Client: An exposed leucine on a helix of the target, a putative adenylate kinase from Halobacteriales, lies against a row of hydrophobic binder side chains. What makes a better design around that site?

The target sequence is: MRVAVTGTPGTGKTTATELVDTDLELVHLNDVIRDEDLATGRDEDRDSLVADLDAVDDWLDDRDDLLIDSHLAHRFDADRVVVLRCHPEELERRLEERGEPRAKAEENAESEALDVILAEAVERHGEESVYEIDATDSDPESIAREIERVIDGEREPSAGTVSFIDYL

The starting minibinder, 71 residues long, is: RRRRRRRRRRRRRRYYVDDDGYFSEEELEFLRLLVEIVAEIKEFFEKNGLSKEDLQKVVFFLARLFFAALQ

A model of the two together, with the target as the first chain:
Amino acid sequence: MRVAVTGTPGTGKTTATELVDTDLELVHLNDVIRDEDLATGRDEDRDSLVADLDAVDDWLDDRDDLLIDSHLAHRFDADRVVVLRCHPEELERRLEERGEPRAKAEENAESEALDVILAEAVERHGEESVYEIDATDSDPESIAREIERVIDGEREPSAGTVSFIDYL
Amino acid sequence: RRRRRRRRRRRRRRYYVDDDGYFSEEELEFLRLLVEIVAEIKEFFEKNGLSKEDLQKVVFFLARLFFAALQ
Repeated sequence: MRVAVTGTPGTGKTTATELVDTDLELVHLNDVIRDEDLATGRDEDRDSLVADLDAVDDWLDDRDDLLIDSHLAHRFDADRVVVLRCHPEELERRLEERGEPRAKAEENAESEALDVILAEAVERHGEESVYEIDATDSDPESIAREIERVIDGEREPSAGTVSFIDYL
Repeated sequence: RRRRRRRRRRRRRRYYVDDDGYFSEEELEFLRLLVEIVAEIKEFFEKNGLSKEDLQKVVFFLARLFFAALQ
């Protein structure tokens, strides 16, 4: 079984997935991309690796029983897709606190307000496979318990139940 | 079984790995346009007393079209 945990940068995916008690193997996919050099190259202006999605697919193909953490996790095959949501004002605050330039934090906050990653997840996987979790005011342990319920089949799919349109 | 991959004609979307690199400059133009469109639709709904639930559905649909346009 493969469970993806995705969301806009700053929603707390890595912290929450590290607290999940599961038999699935936790994969911090962005680290794997760096360590295995699963990139088409580096964008010098952005100071970032550019993921090679085909290479990542190949790396994942022979692996099973995964909990996949990445803001890109929804772009790969999975049985269930968790989308962490966070109010754009709180998201912006978190991103700025970790040193992200204000313009970039605003871009991610606008993306979250427009449901971009949620929409991408639903488009690829279908509504029946997508599980929204609002992480705005929840501690990482509570988010981890919700992810466990998704893994165990103990909660229903939900998409489009969290709205941040008032931010815009 | 070999699957025929449908590549969008002129575009190869870049997927950034590091924290602050989700959108390319080209994608930011589309995001800004989508923000403007949503702001106008939101104003229309508020002025005409239309439900926020329906607004959320419209915005979600527009986000899905935006994603398709980037592919």

Consultant: That leucine is the target's Leu114. The binder sets two helices around it, while a long loop runs along the target's Ser48 to Ala51 strand. All structures and shifts in binding here come from computation, with nothing measured. Each variant changes the incumbent, the best binder so far, and is compared with it.

Client: Take Asp19 to Glu, in the binder's loop. The aspartate forms a salt bridge with the target's Arg98.

Consultant: Predicted affinity is about the same, so the starting design stays. Glutamate keeps that bridge and reaches the target's Lys13, Pro9 and His71. Binder Tyr15 and Val17 each lose a hydrogen bond, which may offset the added contacts.

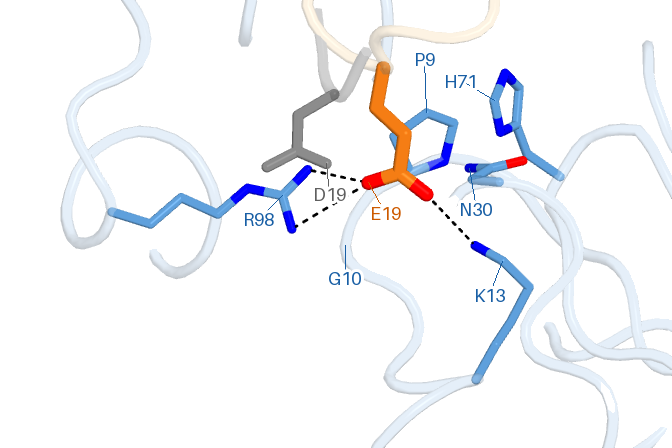
Asp19 to Glu near the target's Lys13 and Arg98, with the old side chain gray, the new one orange and target residues blue. These views use one predicted model apiece and draw its polar contacts as dashes; the text counts only contacts that most of the models share.

Client: What about Val35 to Gln, in the first helix? Valine rests against the target's Glu110, Leu114 and Leu168.

Consultant: It is computed to be neutral and is not kept. Glutamine touches only Glu110, so this position's hydrophobic contacts appear dispensable.

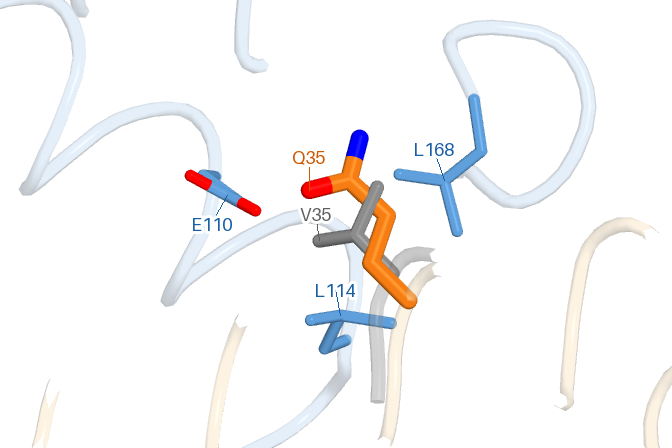
Val35 to Gln beside the target's Glu110, Leu114 and Leu168.

Client: Suppose Lys42 to Phe comes with Phe60 to Leu. The lysine hydrogen-bonds to the backbone of the target's Asp166, and Phe60, in the second helix, covers the target's Asp115, Leu118, Ala119 and Val122.

Consultant: The pair underperforms in silico and is dropped. Phe42 finds no lasting partner, and the smaller Leu60 reaches only Leu118 and Ala119. Either the missing hydrogen bond or the reduced coverage could be responsible.

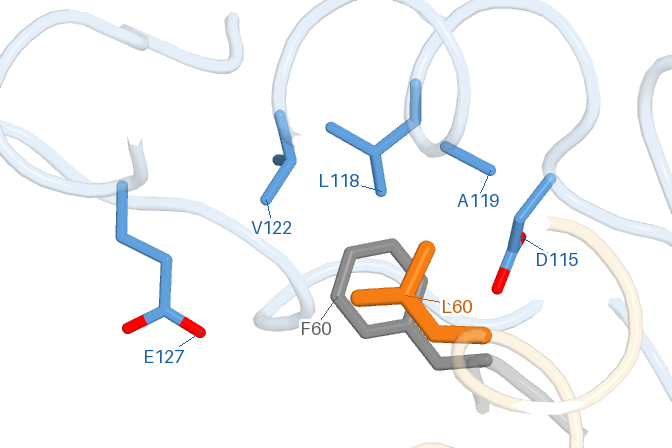
Phe60 to Leu near the target's Asp115, Leu118, Ala119 and Val122.

Client: And Lys42 to Phe with Phe23 to Tyr? Phe23, in the loop, lies against the target's Ser111 and Val116, with a backbone hydrogen bond to its Arg46.

Consultant: Predicted affinity is lower, and the incumbent stands. Tyr23 keeps the backbone bond and hydrogen-bonds to Ser111 but leaves Val116, while Phe42 only grazes the target's Asp166. Appearing in both losing pairs makes Phe42 a suspect, though it is never tested alone.

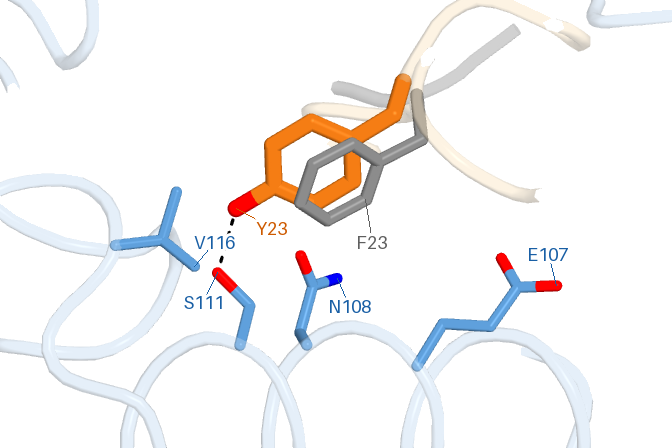
Phe23 to Tyr beside the target's Ser111 and Val116.

Client: How about Asp19 to Ser with Phe60 to Gln? Those positions hold the bridge to the target's Arg98 and the packing around its Leu118.

Consultant: There is no clear predicted gain or loss, and neither change is kept. Ser19 hydrogen-bonds to the target's Lys104 and Gln60 to its Asp115, while binder Glu25 gains a salt bridge with the target's Arg46. These polar contacts may compensate, so neither original side chain looks indispensable.

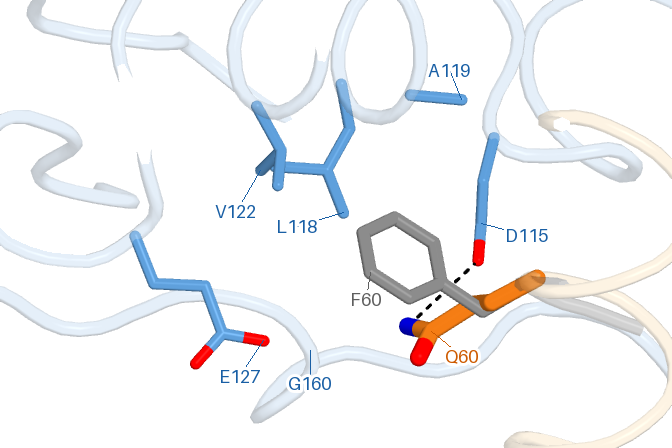
Phe60 to Gln near the target's Asp115, Leu118 and Val122.

Client: Consider Arg13 to Glu with Val38 to Ala. The loop arginine pairs with the target's Glu120 but sits near its like-charged Arg75. The valine, in the first helix, contacts the target's Leu114 and Leu168.

Consultant: Together they are expected to hurt, so both are left behind. Glu13 makes no steady contact, and Ala38 hardly reaches either leucine. Any relief from repulsion is probably outweighed by the lost salt bridge, the lost packing, or both.

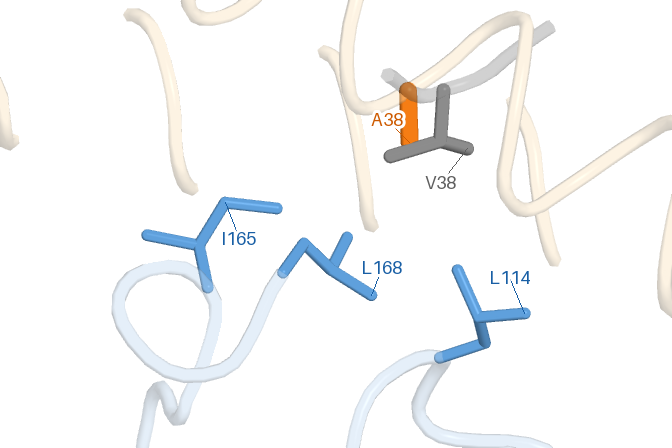
Val38 to Ala beside the target's Leu114 and Leu168.

Client: What does Lys52 to Leu do? This second-helix lysine forms a salt bridge with the target's Asp166.

Consultant: It performs about equally in silico, leaving the incumbent in place. Leucine merely brushes Asp166. The bridge may be worth little, as is common for charge pairs exposed to water.

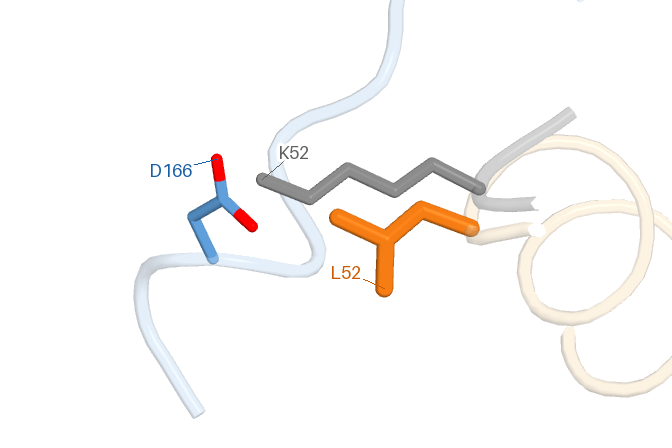
Lys52 to Leu beside the target's Asp166.

Client: What about Gly21 to Thr, in the loop? The glycine has no steady contact with the target.

Consultant: Predicted affinity is much higher, and this variant becomes the incumbent. Threonine nestles against the target's Arg46 and Ser48 and hydrogen-bonds to its Lys104, while binder Tyr22 gains a hydrogen bond to the target's His74. A small polar side chain seems to fill unused space between these polar residues. Its branching may also restrain a loop that glycine leaves flexible.

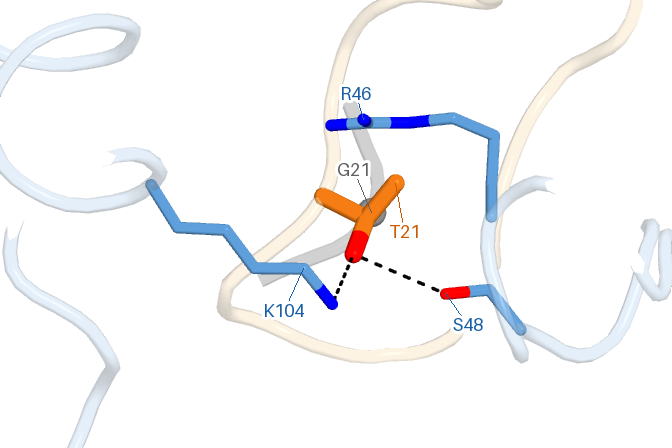
Gly21 to Thr among the target's Arg46, Ser48 and Lys104.

Client: With Thr21 in place, take Ser24 to Tyr and Ala68 to Tyr. The loop serine just grazes the target's Arg46, and the second-helix alanine its Glu123.

Consultant: That is a large predicted loss, and the pair is discarded. Tyr24 only skims the target's Asp43, and Tyr68 leans on Glu123. These contacts don't explain the drop, though bulky rings might disturb the binder's own shape.

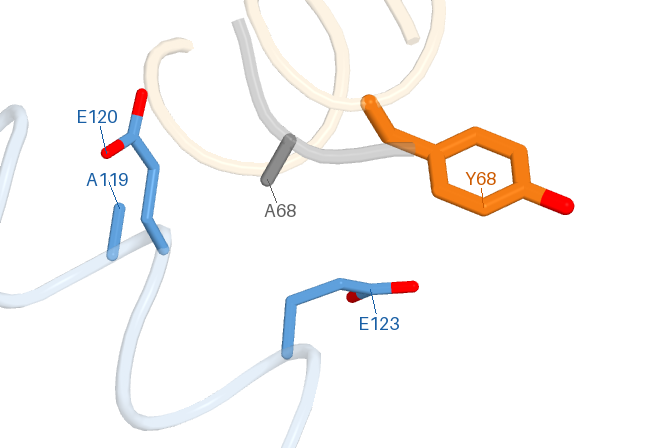
Ala68 to Tyr near the target's Glu120 and Glu123.

Client: And Val38 to Leu with Leu55 to Glu? Val38 meets the target's Leu114 and Leu168, while Leu55, in the second helix, rests on its Ile165.

Consultant: The combination is computed to be strongly unfavorable and is not kept. The model cannot place this binder reliably, so no new contacts can be described. A charge against Ile165 could be costly, or the larger Leu38 could crowd the fit.

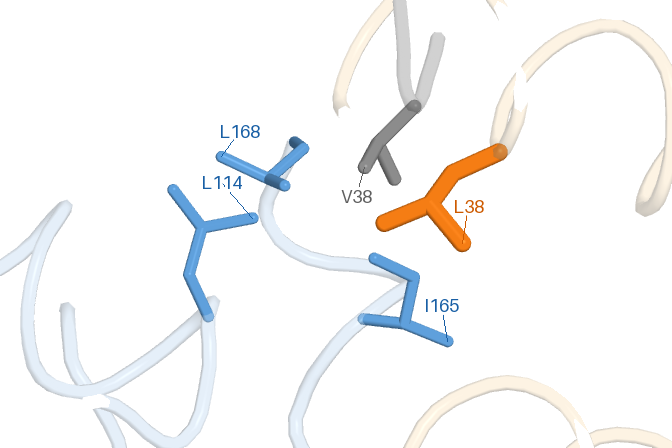
Position 38, changed from Val to Leu, with the target's Leu114, Ile165 and Leu168.

Client: What happens with Phe67 to Tyr, near the end of the second helix? In the incumbent, the ring touches the target's Val116.

Consultant: Predicted affinity hardly moves, and the incumbent stays. Tyrosine lies against the target's Glu120 and Glu123 instead and hydrogen-bonds to its Arg75, apparently an even trade of hydrophobic contact for polar.

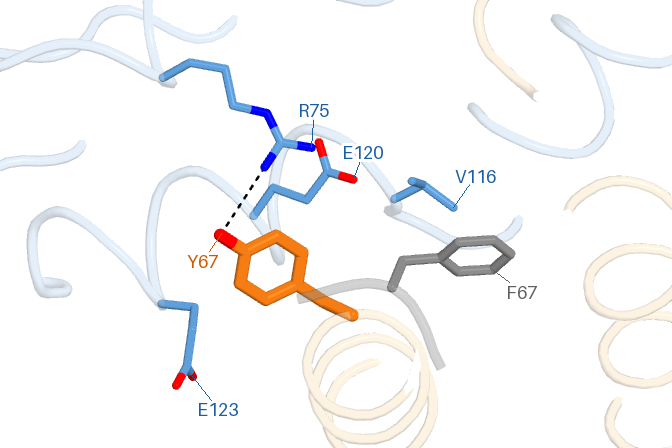
Phe67 to Tyr near the target's Arg75, Val116, Glu120 and Glu123.

Client: How about Tyr15 to Phe? This loop residue packs against the target's Leu53, Leu72 and Arg75, and its backbone pairs with the target's Ala51.

Consultant: It is expected neither to help nor to hurt, so tyrosine remains. Phenylalanine preserves all those contacts, suggesting that the ring and backbone matter more than the hydroxyl.

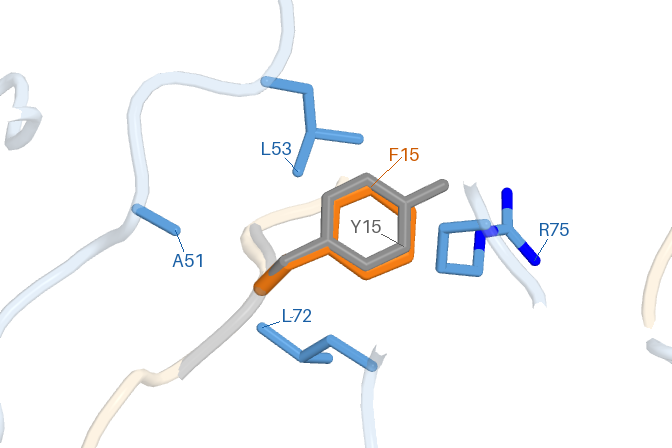
Tyr15 to Phe among the target's Ala51, Leu53, Leu72 and Arg75.

Client: Take Ala63 to His, in the second helix. Alanine makes only faint contact with the target's Leu114 and Ala119.

Consultant: This variant underperforms in silico and is set aside. Histidine presses against both residues and the target's Asp115, and hydrogen-bonds to the Leu114 backbone. However, binder Arg64 loses its packing on Ala119, and binder Phe67 leaves the target's Val116. The larger side chain may wedge the helix away.

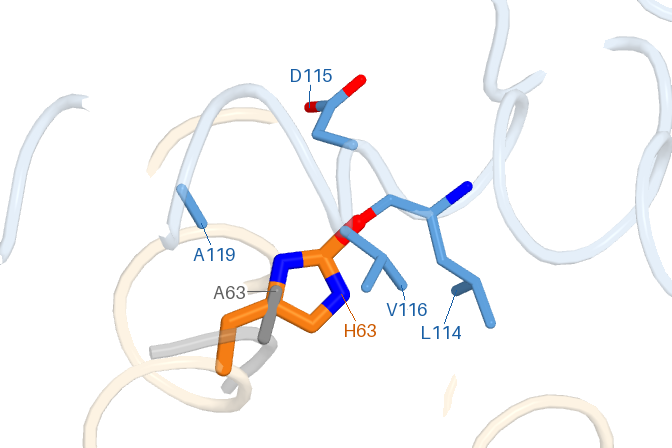
Ala63 to His beside the target's Leu114, Asp115 and Ala119.

Client: And Gln71 to Asn? This is the binder's C-terminal residue, with no lasting target contact.

Consultant: The computed effect is negligible, and glutamine stays. Asparagine also finds no partner, as one might expect of a similar side chain away from the interface.

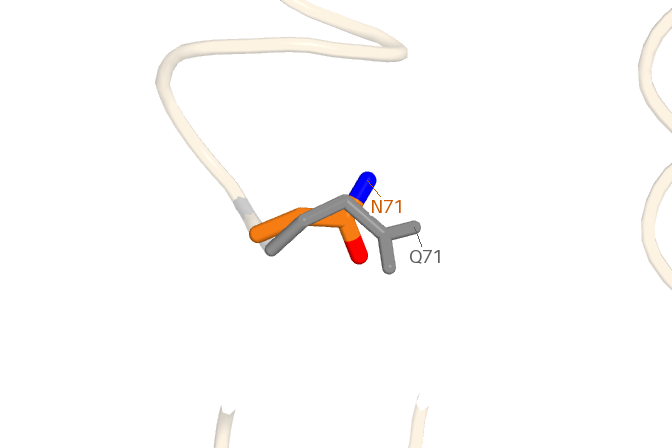
Gln71 to Asn, with no target residue close enough to draw.

Client: Suppose Tyr22 to Leu comes with Phe67 to Tyr. Tyr22, in the loop, contacts the target's His71, Ile117 and Glu120 and hydrogen-bonds to its His74 and Glu120. Phe67 touches the target's Val116.

Consultant: The result is a predicted gain, and both changes enter the incumbent. Leu22 settles against the target's Pro9 and Ile117, Tyr67 lies on its Glu120 and Glu123, and binder Phe66 now meets Val116. Since Tyr67 alone is neutral, Leu22 probably drives the gain, alone or in combination. A compact hydrophobe may fit that nonpolar spot well enough to outweigh the lost hydrogen bonds.

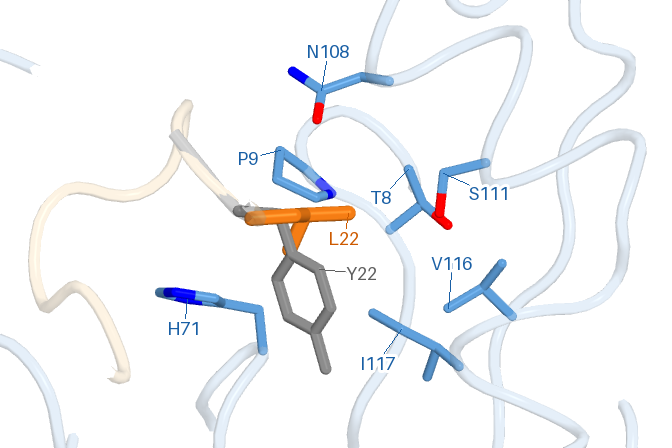
Tyr22 to Leu near the target's Pro9, His71 and Ile117.

Client: What about Tyr16 to Phe with Leu22 to Glu? Tyr16, in the loop, hydrogen-bonds to the target's Asp43 and packs against it and the target's Arg46, Ser48 and Val50. Leu22 sits on the target's Pro9 and Ile117.

Consultant: Predicted affinity is far lower, so the incumbent holds. Phe16 keeps the packing but cannot hydrogen-bond to Asp43. Glu22 leaves Ile117 and scarcely touches the target's Pro9 and Asn108, and binder Asp19 loses the salt bridge it makes with the target's Lys13 in the incumbent. A charge at a nonpolar spot is a plausible cause, but the missing hydroxyl may contribute too.

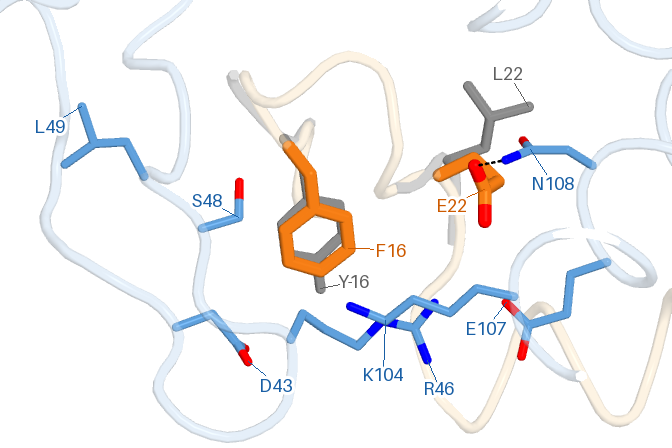
Tyr16 to Phe and Leu22 to Glu, with the target's Asp43, Arg46, Ser48 and Asn108.

Client: Which design comes out best overall?

Consultant: The one carrying Gly21 to Thr, Tyr22 to Leu and Phe67 to Tyr. Its predicted affinity is far higher than the starting design's, and its interface is modelled with confidence.

Its sequence is: RRRRRRRRRRRRRRYYVDDDTLFSEEELEFLRLLVEIVAEIKEFFEKNGLSKEDLQKVVFFLARLFYAALQ

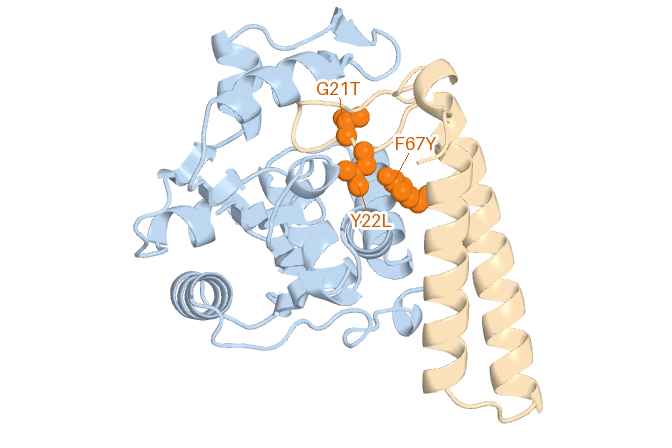
The final complex, with the target pale blue, the binder pale orange and side chains that differ from the start as orange spheres.

Client: So what does this target want from a binder?

Consultant: The predictions favor a closely fitted loop. Binder residues 15 to 17 anchor it along the target's strand, with either aromatic ring tested suiting position 15. Position 21 does best with small, polar threonine beside the target's Arg46, Ser48 and Lys104. Position 22 appears to prefer a compact hydrophobe against the target's Pro9 and Ile117.

On the helices, they favor keeping hydrophobic Val38 and Leu55 against the target's Leu114, Leu168 and Ile165, though that evidence comes from paired changes, and keeping position 63 small. Binder positions 19, 35, 52, 60, 67 and 71 tolerate at least some substitution.

They disfavor histidine at 63 and, less certainly because the changes come in pairs, glutamate at 13, 22 or 55, phenylalanine at 16 or 42, and tyrosine at 23, 24 or 68. Added contacts seem to pay when they fill vacant space and leave the surrounding fit largely intact.